Biochemist: The target is a secreted (periplasmic)-like protein from Sphingomonadales, possibly just one domain of it: MYAGGGSGGVARALSEVDVSAIEGQSGWLVRNALVDRLGAGQHDGGAHYRLDVRLDDRVEGLGQLSNDTITRERRTLRARYQLVDVQSGAIVLDATAGSDAGFDVVNSEYAVIAAEQTALENLSQEIADQIVTRVSLRLREAK

The starting design is a 63-residue minibinder: ENIYERIVRKLPPETAAKMAYILYREGGDSDRAMLAMTRAAQENLSPLEKRRFWRAVDAYQRQ

Structure prediction before any mutation:
């Protein structure tokens, strides 16, 4: 449900969020997903907020102990992020987001590489959704 | 087709990664260029090419 002023109010505020650079493949993917959702680069008068994000991207094996011809992996992506009011320097939101995905490790290196890439792409989108949802709520409350 | 799509399609993944790393570290409007390069890589490379690309970026970033 919408909250606050007309339909453009929160959307405009989101477009005024500048996402700082994030390290690594996961950082580049999450930042791209965030920029797409925020509508960054569409702001008329420069950024009013800065969004700083740090990520923790892990792949863990979940092998079976007996007759383990097939094993599993789990990719976990977690974020700690801060929304900063650029003019005052105040941290107006400090929160975390996280998601994981499991997949089978089969006897094909190519298939495993593809599964790992797909998992990261999906997790990056999920993390971006969580962050934008929380930022949207915060920006609505700041009115 | 934009320049970033042409780069990732025409050059080896490691070479495209070097260009992406340079944009990340040194460009004046590097954020927009980096995001465009990232999108081009994700939309145009096979899974194996993506692995080569990002391993190369990671190697440059660890220097």
């Amino acid at each position: 449900m919408y909250a606050g002023g007309g339909s453009g109010g929160v959307a405009r505020a989101l477009s005024e969020v500048d996402v700082s650079a994030i390290e690594g493949q996961s950082g580049w993917l999450v930042r791209n997903a965030l920029v797409d959702r925020l509508g960054a680069g569409q702001h008329d008068g420069g950024a009013h907020y800065r969004l700083d994000v740090r990520l923790d991207d892990r792949v863990e094996g979940l092998g079976q102990l007996s007759n383990d011809t097939i094993t599993r992996e789990r990719r976990t992506l977690r974020a700690r992020y801060q929304l900063v009011d650029v003019q005052s320097g105040a941290i107006v939101l400090d929160a975390t987001a996280g998601s994981d995905a499991g997949f089978d490790v089969v006897n094909s290196e190519y298939a495993v590489i593809a599964a790992e890439q797909t998992a990261l792409e999906n997790l990056s989108q999920e993390i971006a959704d969580q962050i934008v949802t929380r930022v949207s709520l915060r920006l609505r409350e700041a009115k | 087709e934009n320049i970033y799509e042409r780069i990732v399609r025409k050059l080896p993944p490691e070479t495209a990664a070097k260009m992406a790393y340079i944009l990340y570290r040194e460009g004046g409007d590097s954020d927009r260029a980096m995001l465009a390069m990232t999108r081009a890589a994700q939309e145009n490379l096979s899974p194996l090419e993506k692995r080569r690309f990002w391993r190369a970026v990671d190697a440059y970033q660890r220097q």

Where do they meet?

Structural biologist: Mostly on target helices, one bearing W28, R31 and N32, another Y110, I113 and E121. Binder residues A20, Y24, M34, T38, W54 and V57 surround the target's W28. Every structure and effect here is computed, not measured. Each candidate is compared with the reference, the best design so far.

Biochemist: What do the mutations A20L, Y24F and R51E do?

Structural biologist: Predicted binding is greatly reduced. In the reference, A20 and Y24 lie against the target's W28, and R51 against its I113. The candidate has no reliable pose, so crowding by leucine or the charge reversal are only possible explanations.

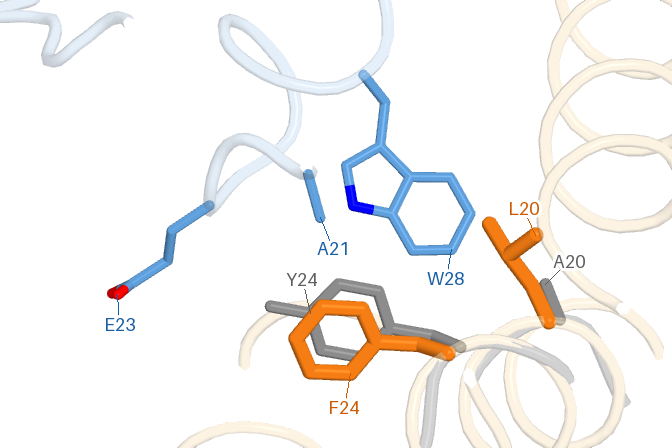
Y24F and A20L overlaid on the reference near target A21, E23 and W28, with old side chains gray, new ones orange and target residues blue. In every panel, a dashed line is a polar contact in that particular model; the text follows the consensus of the predictions, so the two can differ.

Biochemist: And D31S, M34Y and N44K?

Structural biologist: Computed binding goes down sharply, with no dependable placement. Serine cannot keep D31's salt bridge to target R31, and tyrosine may be too bulky where M34 meets target W28. N44 has no steady contact to lose.

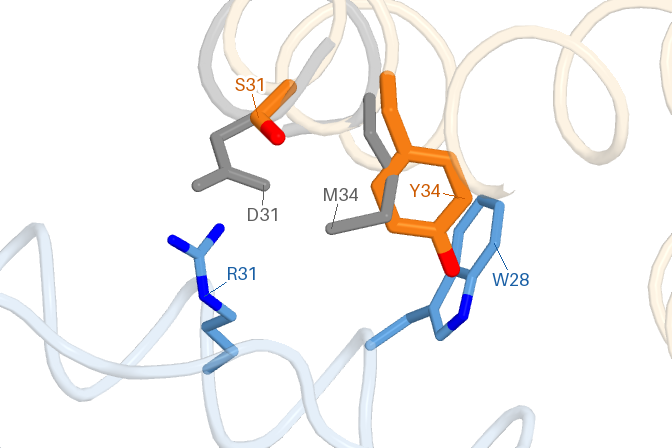
M34Y and D31S overlaid near target W28 and R31.

Biochemist: How about L48V with K50R?

Structural biologist: This is expected to be a much weaker binder. L48 rests on target Y110, and K50 pairs with target E121. Valine shortens the reach and arginine reshapes the charged tip, but the uncertain pose leaves the cause open.

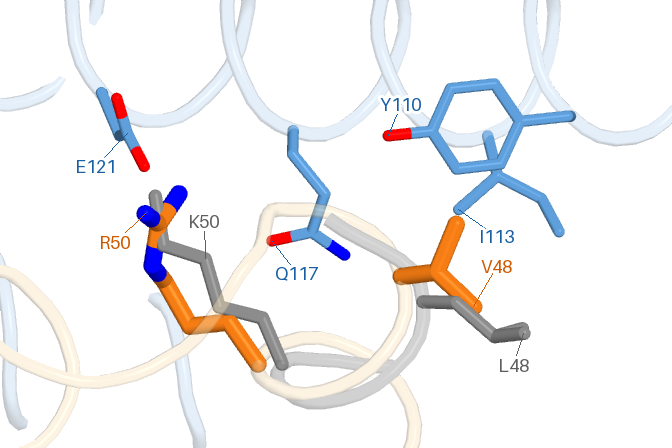
L48V and K50R overlaid near target Y110, I113, Q117 and E121.

Biochemist: What about D31W and R39Q?

Structural biologist: The modelled interaction gets much weaker, and the pose is unclear. R39 hydrogen-bonds to target N32 and pairs with target D36. Both mutations remove a charge, probably sacrificing the salt bridges to target R31 and D36.

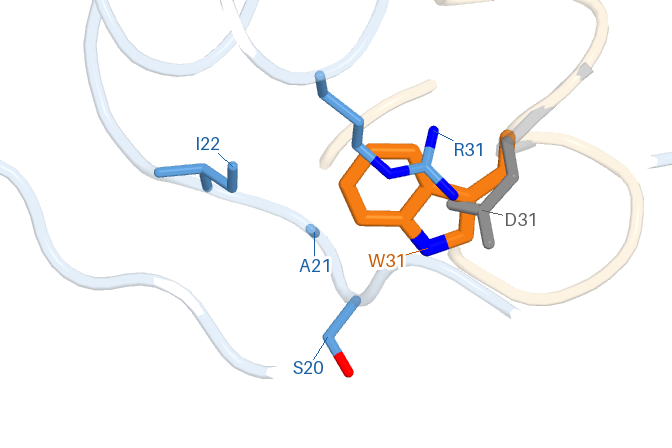
D31W overlaid near target S20, A21, I22 and R31.

Biochemist: A20L, D31M and Q61M?

Structural biologist: Predicted binding is far lower, without a trustworthy pose. Leucine adds bulk beside target W28, and methionine offers target R31 no countercharge. Q61 only grazes target E23, G24 and W28. The effects cannot be separated.

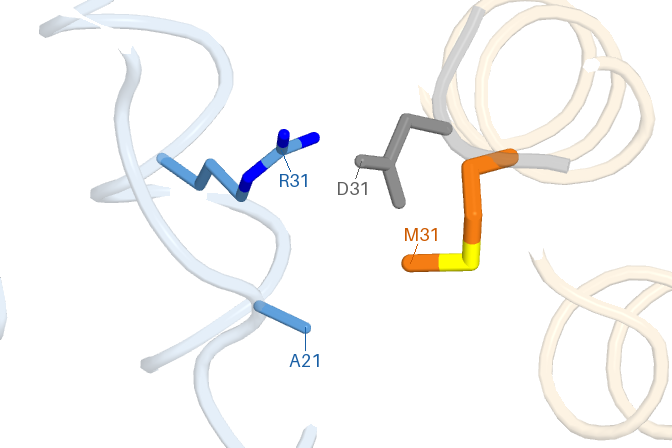
D31M overlaid near target A21 and R31.

Biochemist: What happens with L35R, R39E and K50R?

Structural biologist: Computed binding drops steeply. L35 normally nestles against target R31, N32 and V35. The candidate has no settled pose, but arginine near target R31 and glutamate near target D36 could both be repelled.

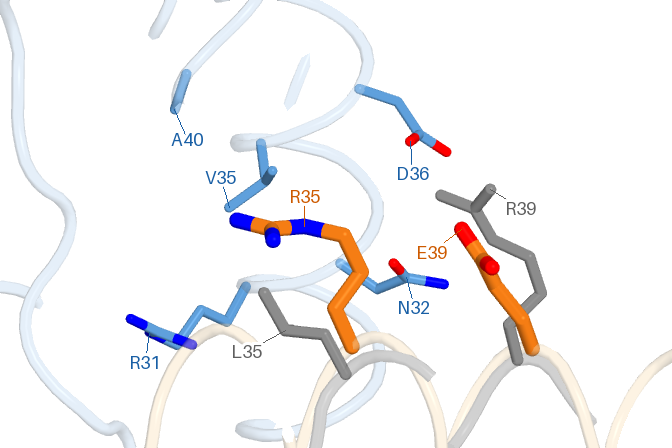
L35R and R39E overlaid near target R31, N32, V35, D36 and A40.

Biochemist: And L35G alone?

Structural biologist: Predicted binding is reduced, and the placement becomes uncertain. Glycine removes the side chain covering target R31, N32 and V35, and may also loosen the binder's helix. This suggests that leucine itself matters here.

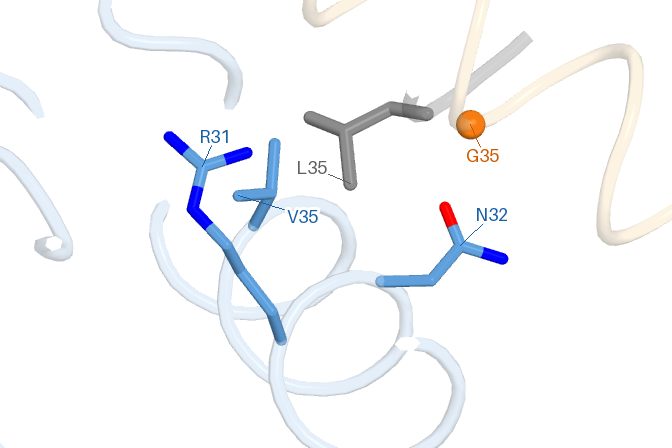
L35G beside target R31, N32 and V35.

Biochemist: R39Q together with W54I?

Structural biologist: The modelled interaction weakens greatly, leaving no convincing pose. W54 lays a broad ring against target Q25 and W28, which isoleucine probably cannot match. R39's charge goes too, so either mutation could be responsible.

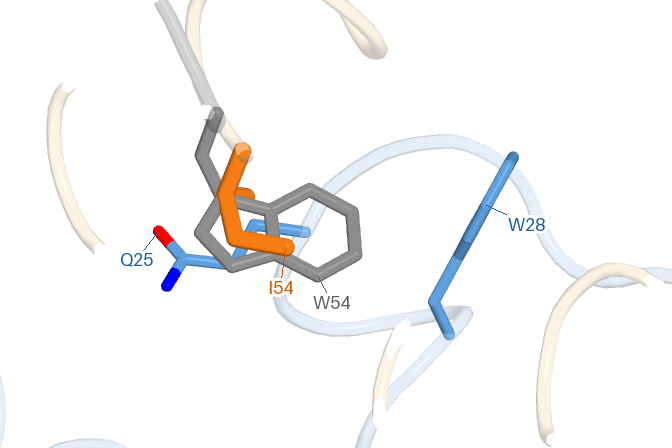
W54I overlaid near target Q25 and W28.

Biochemist: How do P47I and L48P fare?

Structural biologist: A far weaker binder is expected. P47 and L48 touch target A114 and Y110, respectively. Moving the proline along might distort the start of the binder's fourth helix, though no reliable pose shows this.

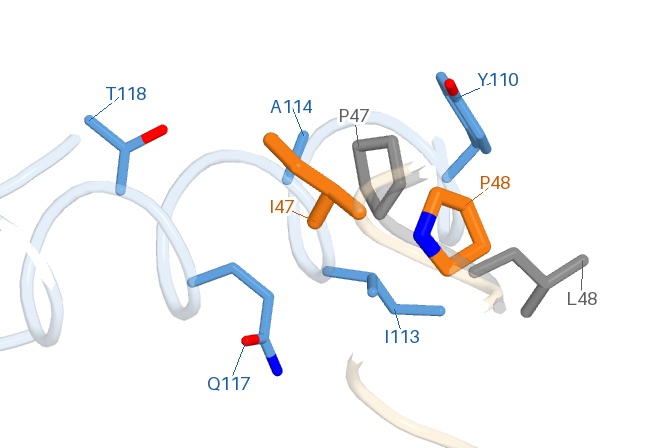
P47I and L48P overlaid near target Y110, I113, A114, Q117 and T118.

Biochemist: What about R51I and W54E?

Structural biologist: Computed binding goes down a long way, with the pose unresolved. Isoleucine shortens the side chain lying on target I113, while glutamate puts a charge where a ring covers target Q25 and W28. Lost packing is a plausible cause.

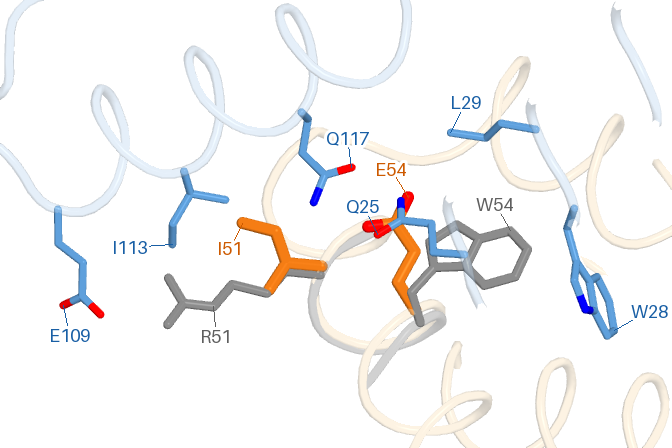
W54E and R51I overlaid near target Q25, W28, L29, E109, I113 and Q117.

Biochemist: L48V with R51K?

Structural biologist: Predicted binding is strongly reduced, and the pose is again doubtful. These mutations preserve hydrophobicity and charge but trim the side chains meeting target Y110 and I113. Size and shape may therefore count on this patch.

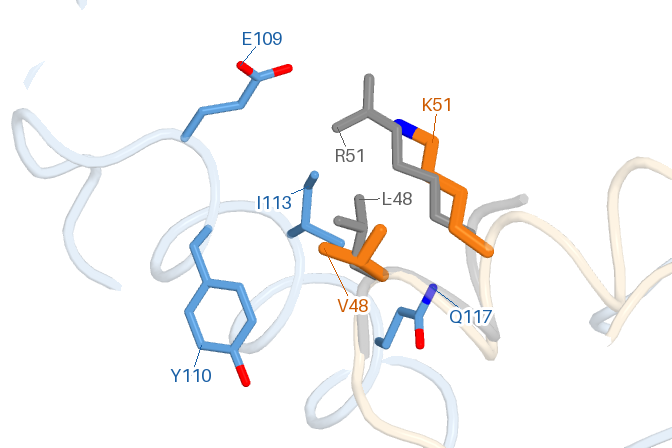
R51K and L48V beside target E109, Y110, I113 and Q117.

Biochemist: And D31R with R39Q?

Structural biologist: The modelled interaction is much weaker, with no firm placement. The binder's new arginine would face the target's R31, replacing attraction with likely repulsion, and glutamine gives up the charge facing target D36.

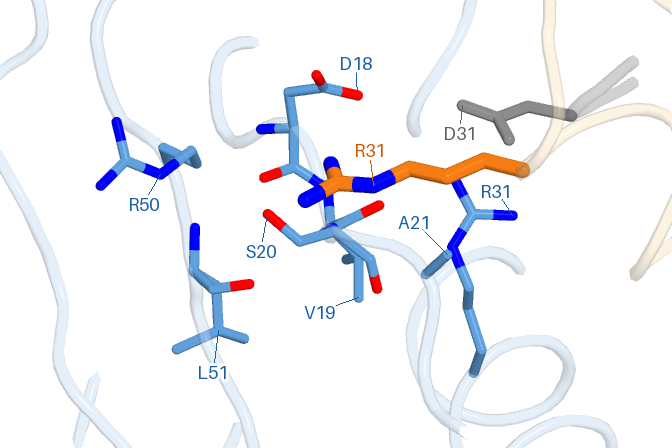
D31R overlaid near target D18, V19, S20, A21, R31, R50 and L51.

Biochemist: What do Y24F and M34A give?

Structural biologist: Predicted binding is greatly improved, and this becomes the reference. F24 keeps tyrosine's contact with target W28 and adds target A21, while the smaller A34 still touches W28. Elsewhere, T38 gains a hydrogen bond to target N32, P47's backbone gains one to target Q117, and K50 settles against Q117.

Shedding a hydroxyl and some bulk may let the binder seat more closely, but neither mutation earns the credit alone. Y24F also appears in the candidate with A20L and R51E, so its companions evidently matter.

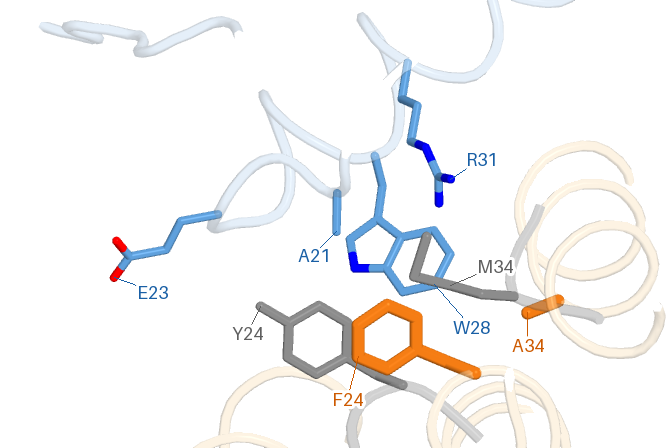
Y24F and M34A beside target A21, E23, W28 and R31.

Biochemist: On that background, E43R, V57I and Q61E?

Structural biologist: Computed binding goes up, and all three are carried forward. V57 and Q61 only brush target W28 in the previous reference. The larger I57 now presses against it, while E61 lies against target E23 and hydrogen-bonds to W28 and the target's G24 backbone. Carboxylates accept hydrogen bonds well, which may explain the fit. Position 43 has no steady contact before or after.

Elsewhere, L35 trades target W28 and R31 for V35, A34 leaves W28, and binder Q42 packs against target E121. The gain belongs to the set as a whole.

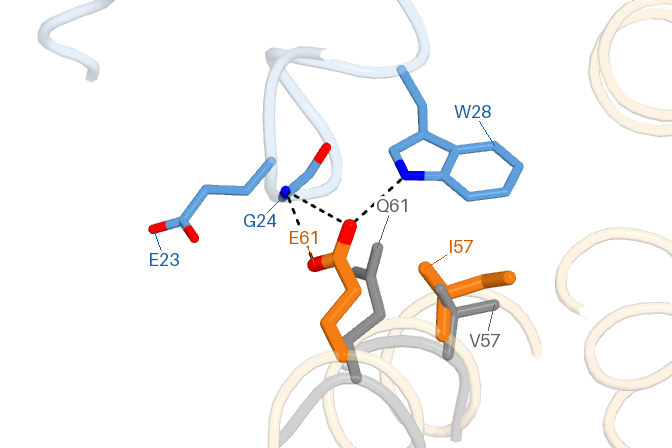
Q61E and V57I beside target E23, G24 and W28.

Biochemist: How about D31E and L48R?

Structural biologist: This candidate is expected to be a much weaker binder and lacks a credible pose. Glutamate keeps the charge facing target R31 but lengthens the side chain, while arginine replaces hydrophobic leucine against target Y110. Either could spoil the fit.

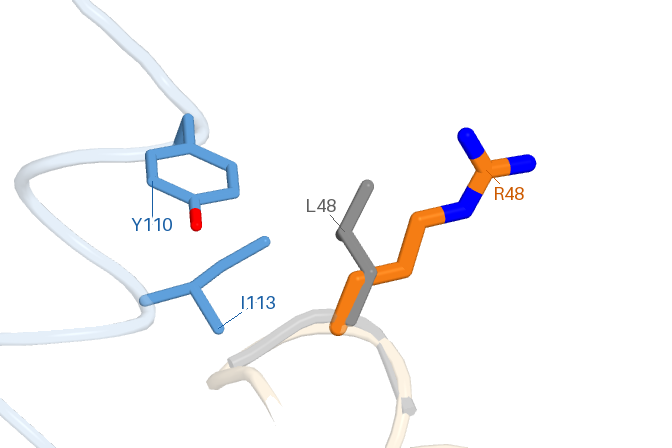
L48R overlaid near target Y110 and I113.

Biochemist: And L48F alone?

Structural biologist: The modelled interaction gets stronger, making this the reference. Leucine packs only against target Y110, whereas phenylalanine spans target E109, Y110 and I113. A broad hydrophobic ring seems to suit this surface, consistent with the poorer predictions for candidates carrying valine, proline or arginine here.

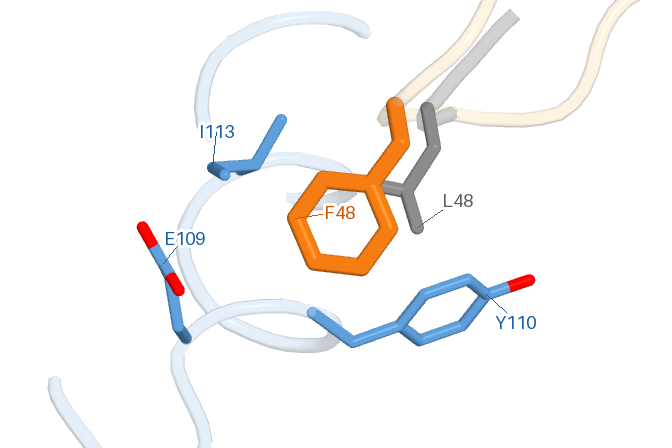
L48F beside target E109, Y110 and I113.

Biochemist: Which design comes out best overall?

Structural biologist: That one, combining Y24F, M34A, E43R, L48F, V57I and Q61E. It has a confidently modelled interface and far better predicted binding than the start. Its sequence is: ENIYERIVRKLPPETAAKMAYILFREGGDSDRAALAMTRAAQRNLSPFEKRRFWRAIDAYERQ

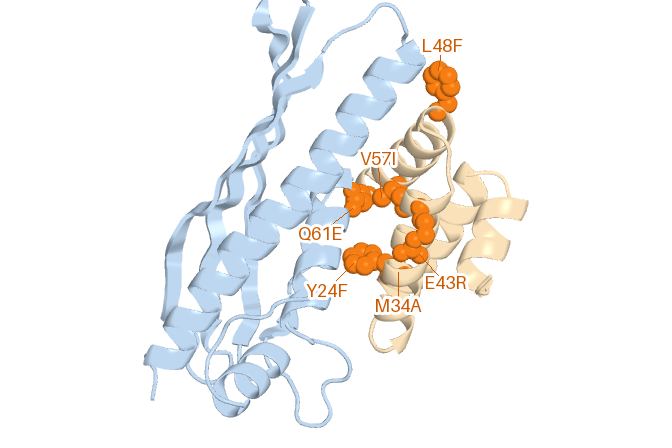
The final complex, with the target pale blue, the binder pale orange and side chains differing from the start as orange spheres.

Biochemist: So what does this target want from a binder?

Structural biologist: The predictions favor aromatic and aliphatic side chains around target W28, supplied by binder F24, W54 and I57, with E61 accepting hydrogen bonds and a small residue tolerated at 34. On the other patch they favor P47, an aromatic at 48 and a long R51, together covering target Y110, I113 and A114. Binder L35 provides hydrophobic packing against target N32 and V35.

Polar partners complete the interface: binder D31 with target R31, R39 with target N32, Q42 and K50 with target E121, and R51 with target E109. The predictions argue against glycine at 35 and, less firmly because those mutations come in combinations, against replacing D31, R39 or W54, enlarging A20, or shrinking the side chains at 48 and 51.